# Designing a minibinder for a LuxR family regulator

The site on this bacterial two-component transcriptional regulator, from the LuxR family, mixes two kinds of chemistry. Isoleucine, leucine and valine side chains on its helices lie beside glutamines and a largely polar loop. A binder has to cover the hydrocarbon without crowding it or leaving nearby polar groups buried and unpartnered.

Target sequence: MFMKEMSLNSQKSQSSKSETVSKGPSKPIVSPLRILIVDDHAIIRQGLKQILAGEFGLGVFGEANNGTEALEQIWKQSWDVVLLDITMPGKSGLDVLKQIVEAQPNMAVLVLSMHPEDQYAVRVLKTGAAGYITKNTASEEVVNAVKKVLAGGKYVSASLAENLATSLNTPMGKAPHEILSDREYQVMRLIALGKSVKEIAFDLSLSVKTISTYRTRIMEKMKFKTNADIIRYAVHERLVD

Starting 66-residue minibinder: DDEDDEDEEEIVARIERRIERRARAAGSTSPQAVLVAAGLVYLNPGGHFSLDLVERAAERLLRRLQ

Co-folded model of the target and the binder:
């Protein structure tokens, strides 16, 4: 008789802990963290979940395969941090970032990228991201990045921070490539990395004709005449490694 | 290019060994444990592997463990 009563009290105590609901990102960390991971590859999402669970415990992890799913998840419930892959195929990750920032300006978005480029990171941060990390160093950085953005700060690597500090004397005007759409910028970087039009089409899930059209638009907007102009500009501006 | 293909197979085999080592160190070689281990190998700065090669290595490991 007493054992059933103890069991019920024990269960209700656990239930009341789980019923603590945080409605906004401004709440202190007294409940499990809500982390949304947006990446089109299950391997990336599962690896990030493992790393973050090791530090933050069995928090609430959401997953999205693409920008549309990410936006749906963000409309459904609040998240403390969103890890956003900007290199996903289809809808530009920068466009998704803009929509999140416009809709939920207090939500911390950490951008993940395959590219350790200073100029791309600057564009991401100017769009409103709380931080920028690369996927190939995420095992070392992502825990600290999450801690920093939860505290209301911005996260950048030490090397990016040095580059940003060096660029303080850069004119406040826009860089020439800022006239490009997000997709055009993406294509320009891939051309500068030496990828063929066919490879770019495959990587972005677009037709070869569509990639050729973007290249023409890049050349018109940037006033380039050859692919060598694209490569030289991207290397000079440190848009690629 | 046959030489490039041979180098790729050596890379995939090396990734496969790293994935298996991590999965066994974590105490499981289940399909989910292999997936997690593959993610940790890819996200590690010491291994700058393409995601395609990591996915191929994970798939190959799963077939071998079955």
């Amino acid at each position: 008789m007493f054992m059933k009563e103890m069991s019920l009290n024990s269960q209700k105590s656990q239930s009341s802990k789980s019923e603590t609901v945080s409605k906004g990102p401004s709440k202190p960390i007294v409940s499990p963290l809500r982390i949304l991971i947006v990446d089109d590859h299950a391997i990336i999402r599962q690896g990030l979940k493992q790393i973050l669970a090791g530090e933050f415990g069995l928090g609430v992890f959401g997953e999205a395969n693409n920008g549309t799913e990410a936006l749906e998840q963000i409309w459904k419930q609040s998240w403390d941090v969103v890890l956003l892959d900007i290199t996903m195929p289809g809808k530009s990750g920068l466009d998704v970032l803009k929509q999140i920032v416009e809709a939920q300006p207090n939500m911390a978005v950490l951008v993940l990228s395959m590219h350790p480029e200073d100029q791309y990171a600057v564009r991401v941060l100017k769009t409103g991201a709380a931080g920028y990390i690369t996927k190939n160093t995420a095992s070392e950085e992502v825990v600290n990045a999450v801690k920093k953005v939860l505290a209301g700060g911005k996260y950048v690597s030490a090397s990016l921070a040095e580059n940003l500090a060096t660029s303080l004397n850069t004119p406040m005007g826009k860089a020439p490539h800022e006239i490009l759409s997000d997709r055009e910028y993406q294509v320009m970087r891939l051309i500068a990395l030496g990828k063929s039009v066919k490879e770019i089409a495959f990587d972005l899930s677009l037709s070869v004709k569509t990639i050729s059209t973007y290249r023409t638009r890049i050349m018109e907007k940037m006033k380039f005449k050859t692919n060598a102009d694209i490569i030289r500009y991207a290397v000079h501006e440190r848009l690629v490694d | 290019d046959d030489e490039d293909d041979e180098d790729e197979e050596e890379i995939v085999a090396r990734i496969e060994r790293r994935i298996e080592r991590r999965a066994r160190a974590a105490g499981s070689t289940s399909p989910q444990a292999v997936l997690v281990a593959a993610g940790l190998v890819y996200l590690n700065p010491g291994g700058h592997f393409s995601l395609d090669l990591v996915e191929r290595a994970a798939e190959r490991l799963l077939r071998r463990l079955q």

All structures and binding effects here are computed, not measured, and they may be mistaken.

In the starting model, the binder's second helix lies across target Ile43, Ile44, Gly47, Leu48 and Ile51, and also meets target Gln46 and Gln50. The binder loop that follows reaches target Asn136 and Thr137, and the third helix adds contacts around target Ile43. Each trial mutates the reference, meaning the best design so far, and is judged against it.

## 1. Val36His

With Val36His, predicted binding is weaker. Valine in the binder's second helix packs against target Gln50, whereas the histidine variant cannot be placed on the target with confidence. The larger ring may fit poorly beside the glutamine. The reference stays.

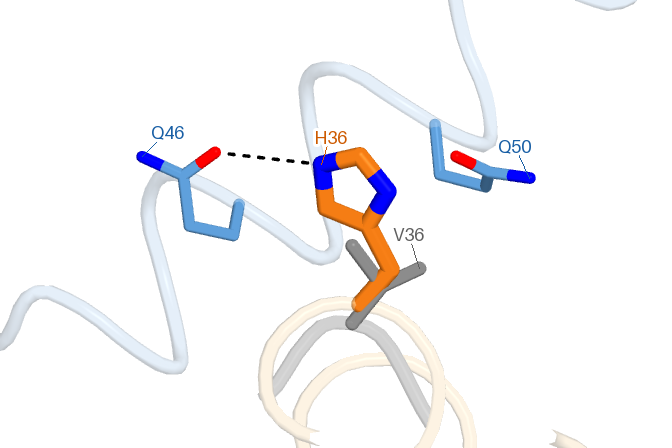
Val36His near target Gln46 and Gln50, with the old side chain gray, the new one orange and target residues blue. Dashes in these pictures mark polar contacts in a single prediction; the text goes by what most predictions agree on, which may be fewer bonds.

## 2. Val36Thr

Val36Thr is expected to enhance affinity. Threonine keeps valine's contact with target Gln50, although binder Leu43 loses its packing on target Ile44. Exchanging a methyl for a hydroxyl preserves the small, branched shape and may better suit a polar neighbor, but no new hydrogen bond appears. This design becomes the reference.

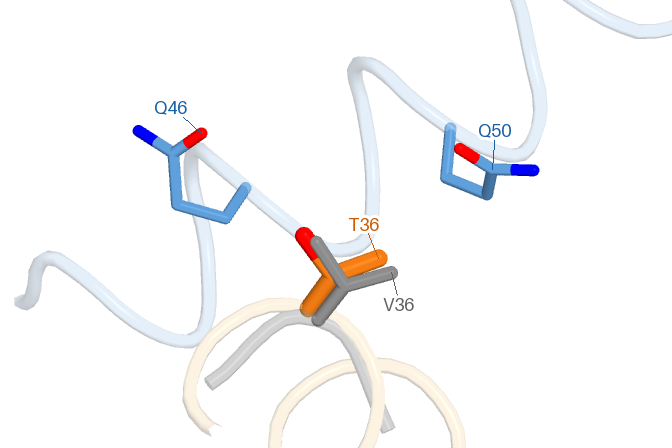
Val36Thr beside target Gln46 and Gln50.

## 3. Asp52Arg

Asp52Arg leaves predicted binding about the same. Neither side chain at this position in the binder's third helix makes steady contact with the target, which may be why a charge reversal matters so little. The mutation is not kept.

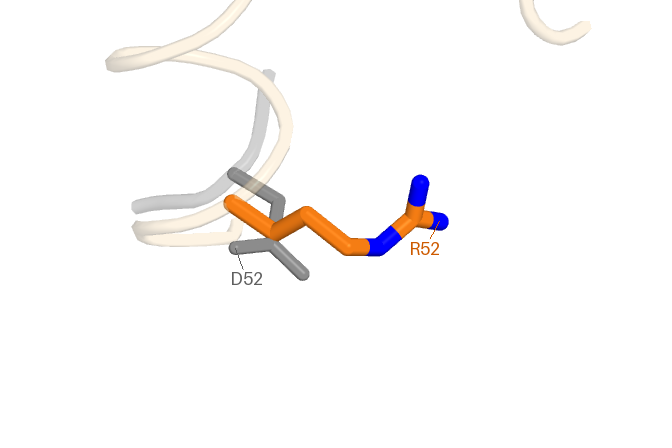
Asp52Arg, with no target residue close enough to draw.

## 4. Leu35Phe

The Leu35Phe variant is expected to be a much weaker binder. Leucine in the second helix packs against target Gln46, but phenylalanine rests on target Ile43 instead. Binder Leu51 and Val54 both lose that isoleucine, suggesting that the ring displaces the third helix's packing. A new hydrogen bond from binder Asn44 to target Ser139 evidently does not compensate, and Leu35 stays.

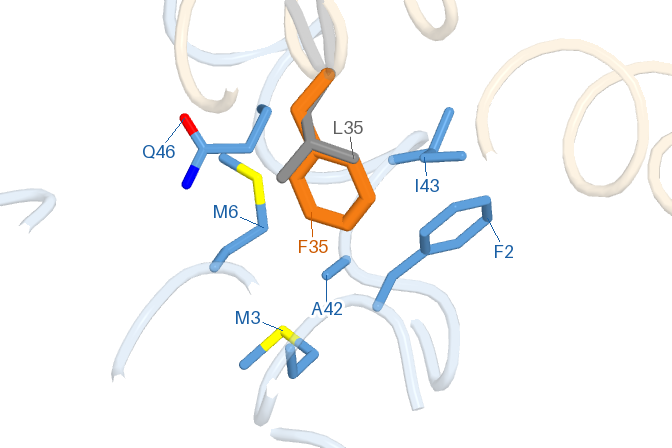
Leu35Phe, with the old binder laid onto the new pose, near target Ala42, Ile43 and Gln46.

## 5. Leu35Glu and Tyr42Asn

Together, Leu35Glu and Tyr42Asn are expected to reduce affinity sharply. In the reference, Leu35 meets target Gln46, and Tyr42, farther along the same helix, packs against target Ile44 and Lys135. The variant has no reliable bound model. Both mutations give up nonpolar surface, so either could be responsible, and neither is kept.

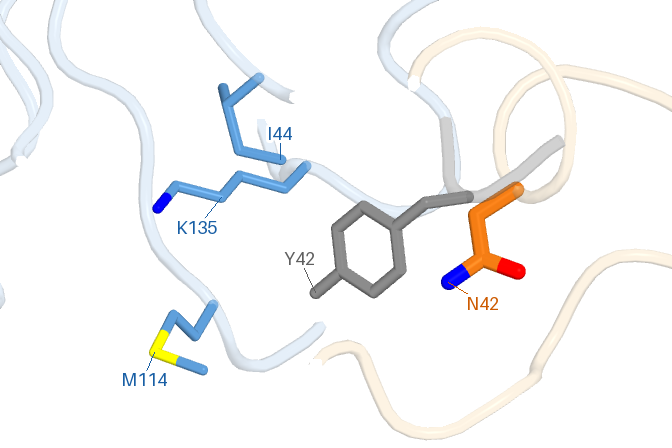
Tyr42Asn, laid onto the earlier design's pose, with target Ile44, Met114 and Lys135.

## 6. Gly39Val and Tyr42Ile

Predicted binding is far weaker with Gly39Val and Tyr42Ile. Binder Gly39, in the second helix, only grazes target Ile43 and Gly47, and the variant finds no convincing placement. Valine may obstruct the close approach of the helices, while isoleucine may lack the tyrosine's reach toward target Lys135. The effects cannot be separated, and the reference stands.

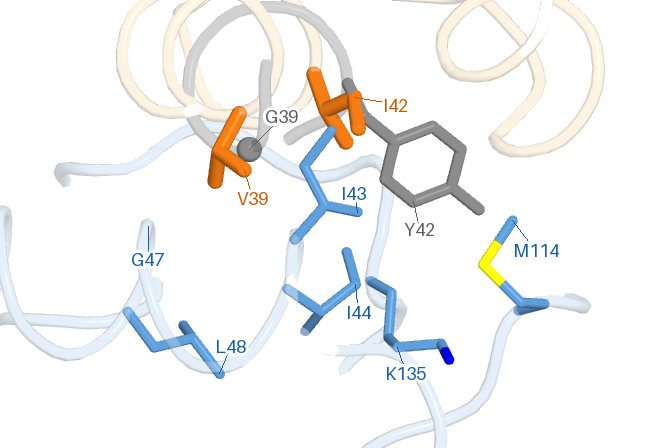
Tyr42Ile and Gly39Val among target Ile43, Ile44, Gly47 and Lys135.

## 7. Gln32His and Gly39Leu

Combining Gln32His with Gly39Leu is expected to give a much weaker binder. Gln32, early in the binder's second helix, hydrogen-bonds to target Gln46 in the reference. The variant replaces that residue and adds bulk opposite target Gly47, and its position on the target is uncertain. Either change could do harm, and both are dropped.

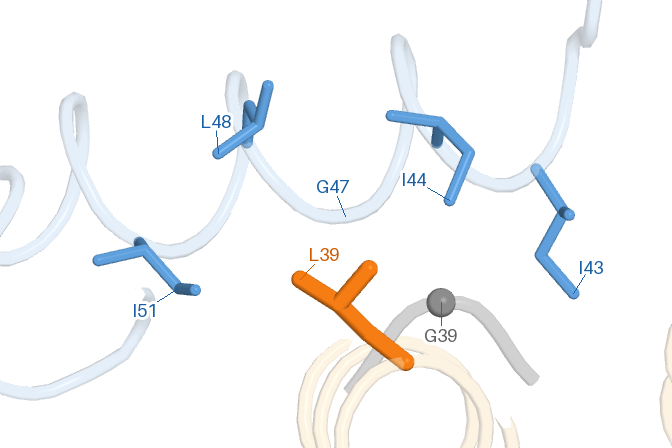
Gly39Leu near target Ile43, Ile44, Gly47, Leu48 and Ile51.

## 8. Gly39Glu

Gly39Glu alone is expected to reduce affinity greatly. Glycine's light touch on target Ile43 and Gly47 gives way to a complex that cannot be modelled confidently. Burying a charge may contribute, but the valine and leucine variants, though each carries another mutation, are consistent with a simple lack of room. Sparse contacts need not mean spare space, and Gly39 stays.

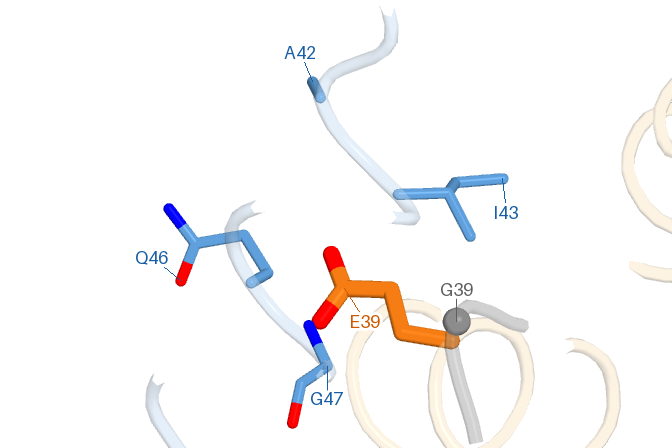
Gly39Glu beside target Ala42, Ile43, Gln46 and Gly47.

## 9. Pro45Tyr and Leu51Tyr

With Pro45Tyr and Leu51Tyr, the design is expected to be a weaker binder. The loop proline packs on target Thr137 and Glu140, whereas its replacement makes no lasting contact. In the third helix, Tyr51 retains leucine's contacts with target His41, Ile43 and Ile44.

Elsewhere, binder Leu43 loses target Lys135 and a hydrogen bond to target Ser139, and binder Val54 leaves target Ile43. Binder Leu35 gains that isoleucine, and binder Asn44 bonds to the serine. A looser loop or a bulkier helix could drive this rearrangement, and neither mutation is kept.

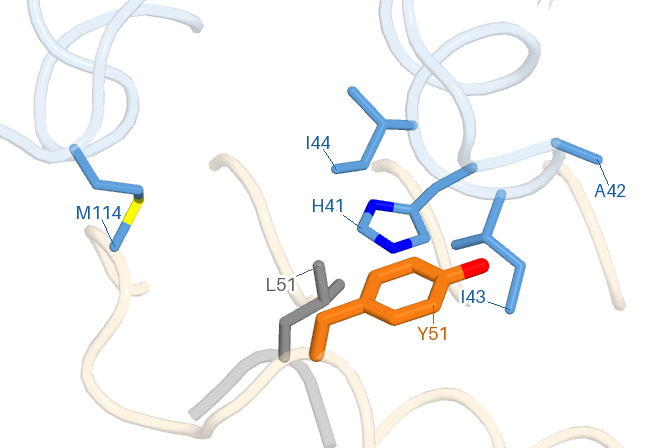
Leu51Tyr near target His41, Ile43, Ile44 and Met114.

## 10. Tyr42Leu

For Tyr42Leu, predicted binding is weaker. Leucine still packs on target Ile44 but no longer reaches target Lys135, while binder Leu35 gains target Ile43. Hydrophobicity alone seems insufficient here, perhaps because a broad ring can span both the isoleucine and the lysine's hydrocarbon stem. The reference is unchanged.

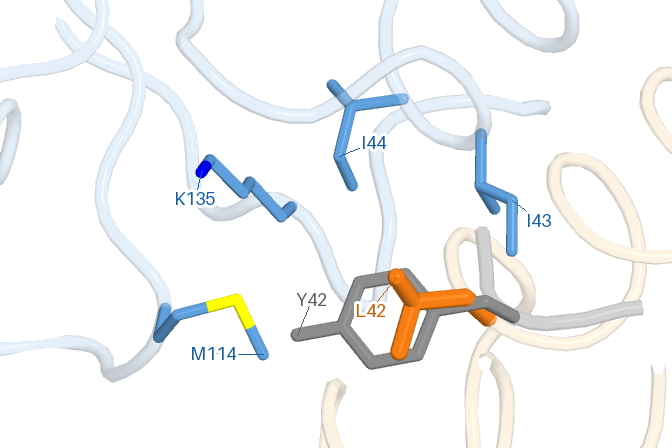
Tyr42Leu with target Ile43, Ile44, Met114 and Lys135.

## 11. Tyr42Phe and Leu43Phe

Tyr42Phe with Leu43Phe is expected to enhance affinity. Phe42 keeps target Ile44 and Lys135, so those contacts do not require the hydroxyl. Phe43 retains target Gly47 and Leu48 and adds target Ile44 and Ile51, but in this model loses target Lys135 and the backbone's hydrogen bonding to target Ser139. Binder Leu40 also leaves target Gly47, and binder Leu51 leaves target Ile43.

Fuller coverage of the hydrophobic patch plausibly outweighs these losses, though the gain belongs to the pair. Both mutations enter the reference.

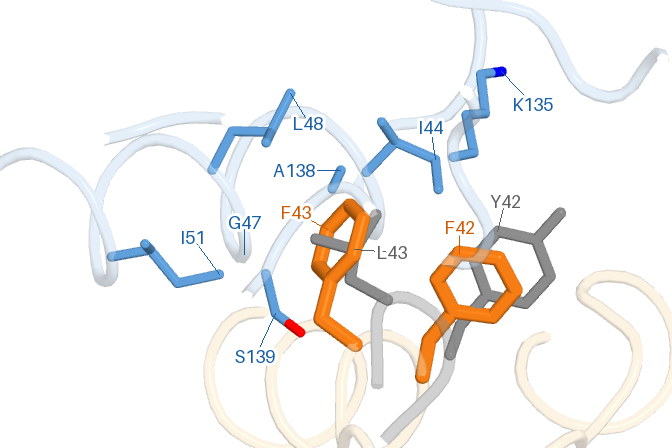
Leu43Phe and Tyr42Phe against target Ile44, Leu48, Ile51, Lys135 and Ser139.

## 12. Ala23Leu and Asp52Arg

Predicted binding is stronger with Ala23Leu and Asp52Arg. These positions, in the binder's first and third helices, have no steady target contact before or after, so contacts do not explain the gain. Asp52Arg alone was neutral in an earlier reference, which hints at a role for Leu23 without establishing one. Both are carried forward.

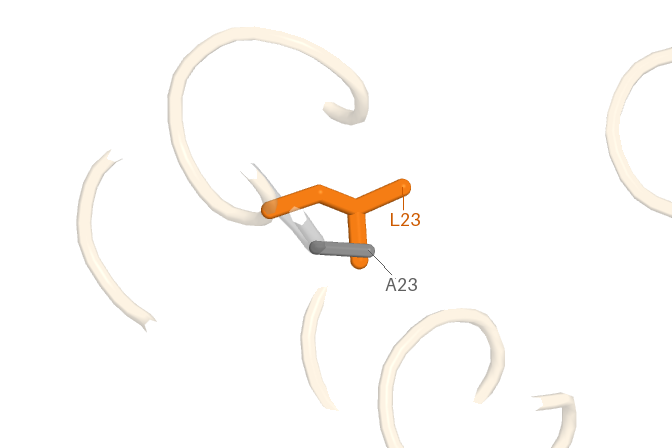
Ala23Leu, with no target residue near enough to show.

## 13. Leu35Val and Phe43Leu

Leu35Val with Phe43Leu is expected to reduce affinity. Valine keeps Leu35's contacts with target Ile43 and Gln46. In the current reference, Phe43 packs on target Ile44, Leu48, Ile51 and Val142 and shares a backbone hydrogen bond with target Ser139. Leucine loses Ile44 and Val142 from that set, while gaining target Gly47 and further hydrogen bonding to the serine.

The binder shifts, bringing its Leu40 onto target Gly47 and its Pro45 onto target Thr137 and Glu140. The result fits a preference for the larger ring, although Val35 may share the cost. The reference stands.

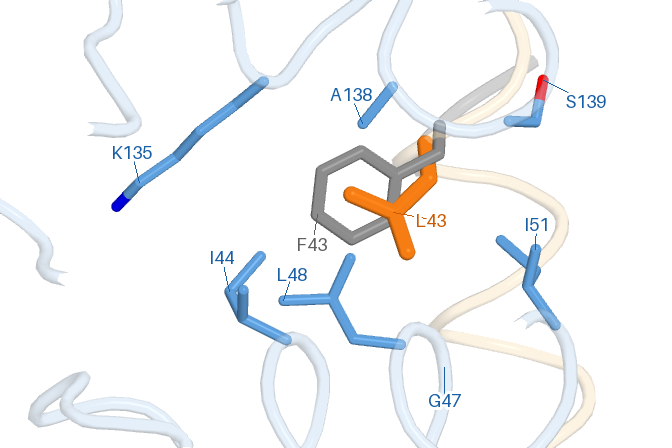
Phe43Leu, with the old binder laid onto the new pose, among target Ile44, Leu48, Ile51 and Ser139.

## 14. Gln32His

Gln32His on its own is expected to make a weaker binder. Glutamine both packs against and hydrogen-bonds to target Gln46, while histidine merely brushes it. As the pose shifts, binder Phe43 exchanges target Val142 for target Gly47 and Ala138, and its backbone-to-backbone bond with target Ser139 gives way to a different hydrogen bond to that serine. The flexible amide probably meets its partner more easily than a rigid ring can, and Gln32 stays.

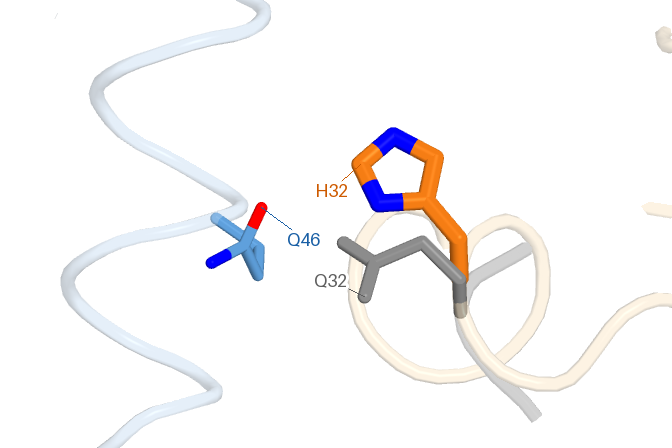
Gln32His beside target Gln46.

## 15. Ser50Pro

Ser50Pro has little effect on predicted binding. Neither residue at this binder loop position contacts the target steadily, and the loop appears to tolerate proline's restricted backbone. Serine is retained.

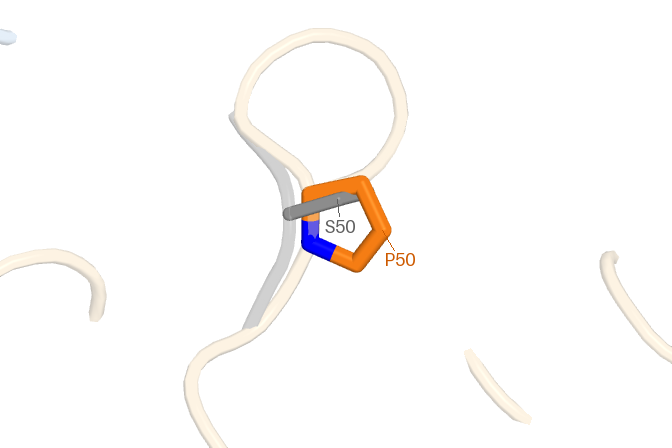
Ser50Pro, with no target residue within drawing range.

## 16. Thr36Tyr and Val54Ile

With Thr36Tyr and Val54Ile, predicted binding is much weaker. In the reference, binder Thr36 packs on target Gln50 and binder Val54 on target Ile43, but the variant yields no trustworthy pose. The earlier histidine result makes a ring at position 36 suspect, though Ile54 could also crowd its neighbors. Both are discarded.

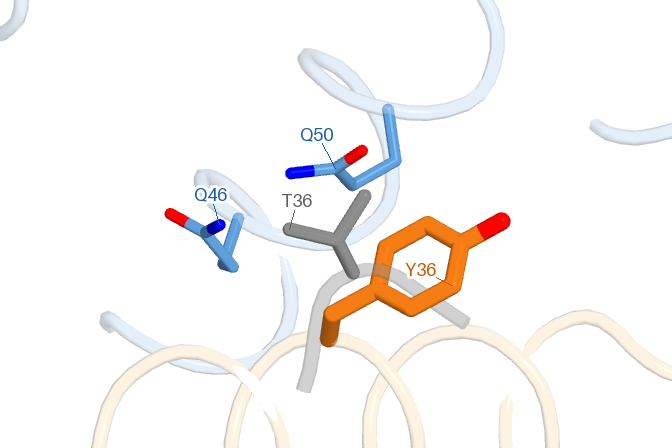
Thr36Tyr near target Gln46 and Gln50.

## 17. Arg18Ile and Phe42His

Arg18Ile with Phe42His is expected to reduce affinity substantially. Position 18, in the binder's first helix, makes no steady target contact with either residue. Phe42 spans target Ile44, Lys135 and Asn136, but histidine holds only the isoleucine. Binder Phe43 loses target Val142 and its backbone bond to target Ser139 while gaining target Gly47, and binder Leu51 regains target Ile43.

The smaller, more polar ring is the likelier cause, although an indirect effect of Ile18 remains possible. The reference is kept.

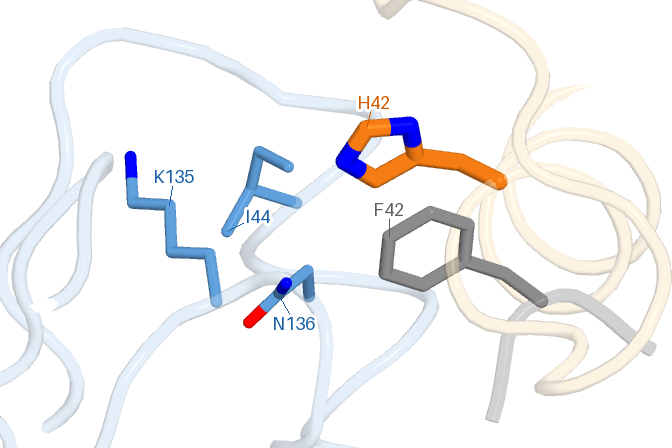
Phe42His with target Ile44, Lys135 and Asn136.

## 18. Leu62Met

Predicted binding is essentially unchanged by Leu62Met. This conservative swap in the binder's third helix involves no steady target contact before or after, and it is not adopted.

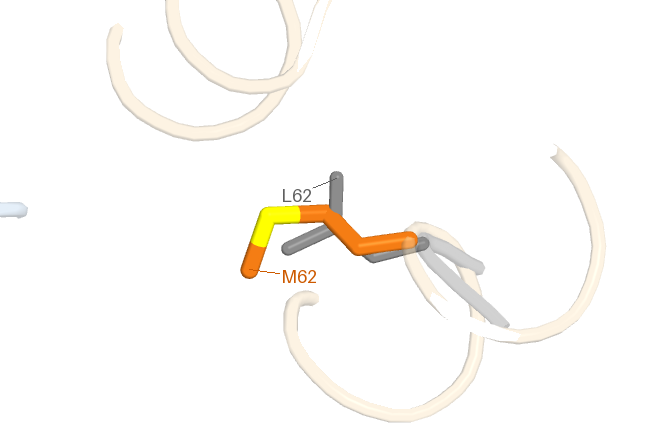
Leu62Met, with no target residue close enough to appear.

## The resulting design

The best design comes from trial 12 and carries Ala23Leu, Val36Thr, Tyr42Phe, Leu43Phe and Asp52Arg. Its predicted binding is far stronger than that of the starting design, and its interface is modelled with confidence.

Final sequence: DDEDDEDEEEIVARIERRIERRLRAAGSTSPQAVLTAAGLVFFNPGGHFSLRLVERAAERLLRRLQ

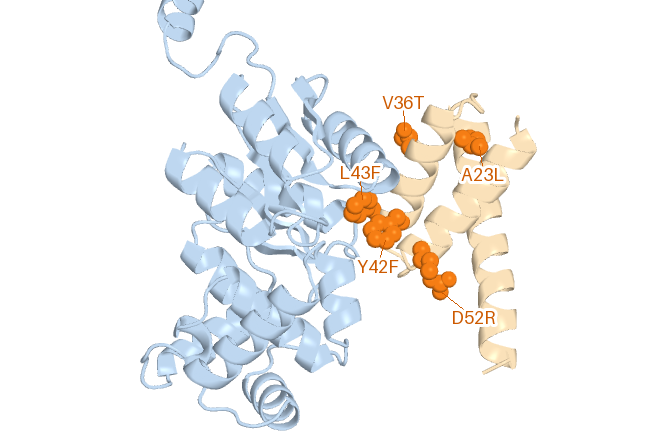
The whole final complex, with the target pale blue, the binder pale orange and side chains that differ from the start as orange spheres.

## What this target wants from a binder

The predictions favor a helix that sits close to target Gly47, with glycine at binder position 39 and large nonpolar rings a turn later. Binder Phe42 bridges target Ile44 and the loop at target Lys135 and Asn136. Binder Phe43 covers target Ile44, Leu48, Ile51 and Val142, with its backbone bonded to target Ser139.

Along the target's glutamines, the models prefer an amide at binder position 32 to bond with Gln46, leucine at 35, and a small polar threonine at 36 against Gln50. Binder Ala38, Leu40, Pro45, His48, Leu51, Val54 and Glu55 complete the modelled interface, though none was tested alone. Leu23 and Arg52 help as a pair for reasons the contacts do not reveal.

The predictions argue against adding a side chain at binder position 39, placing rings at 32, 35 or 36, or using smaller or more polar residues at 42. They also give no reason to sacrifice hydrophobic packing for extra hydrogen bonding to target Ser139, since the variants making that trade are all expected to be weaker binders.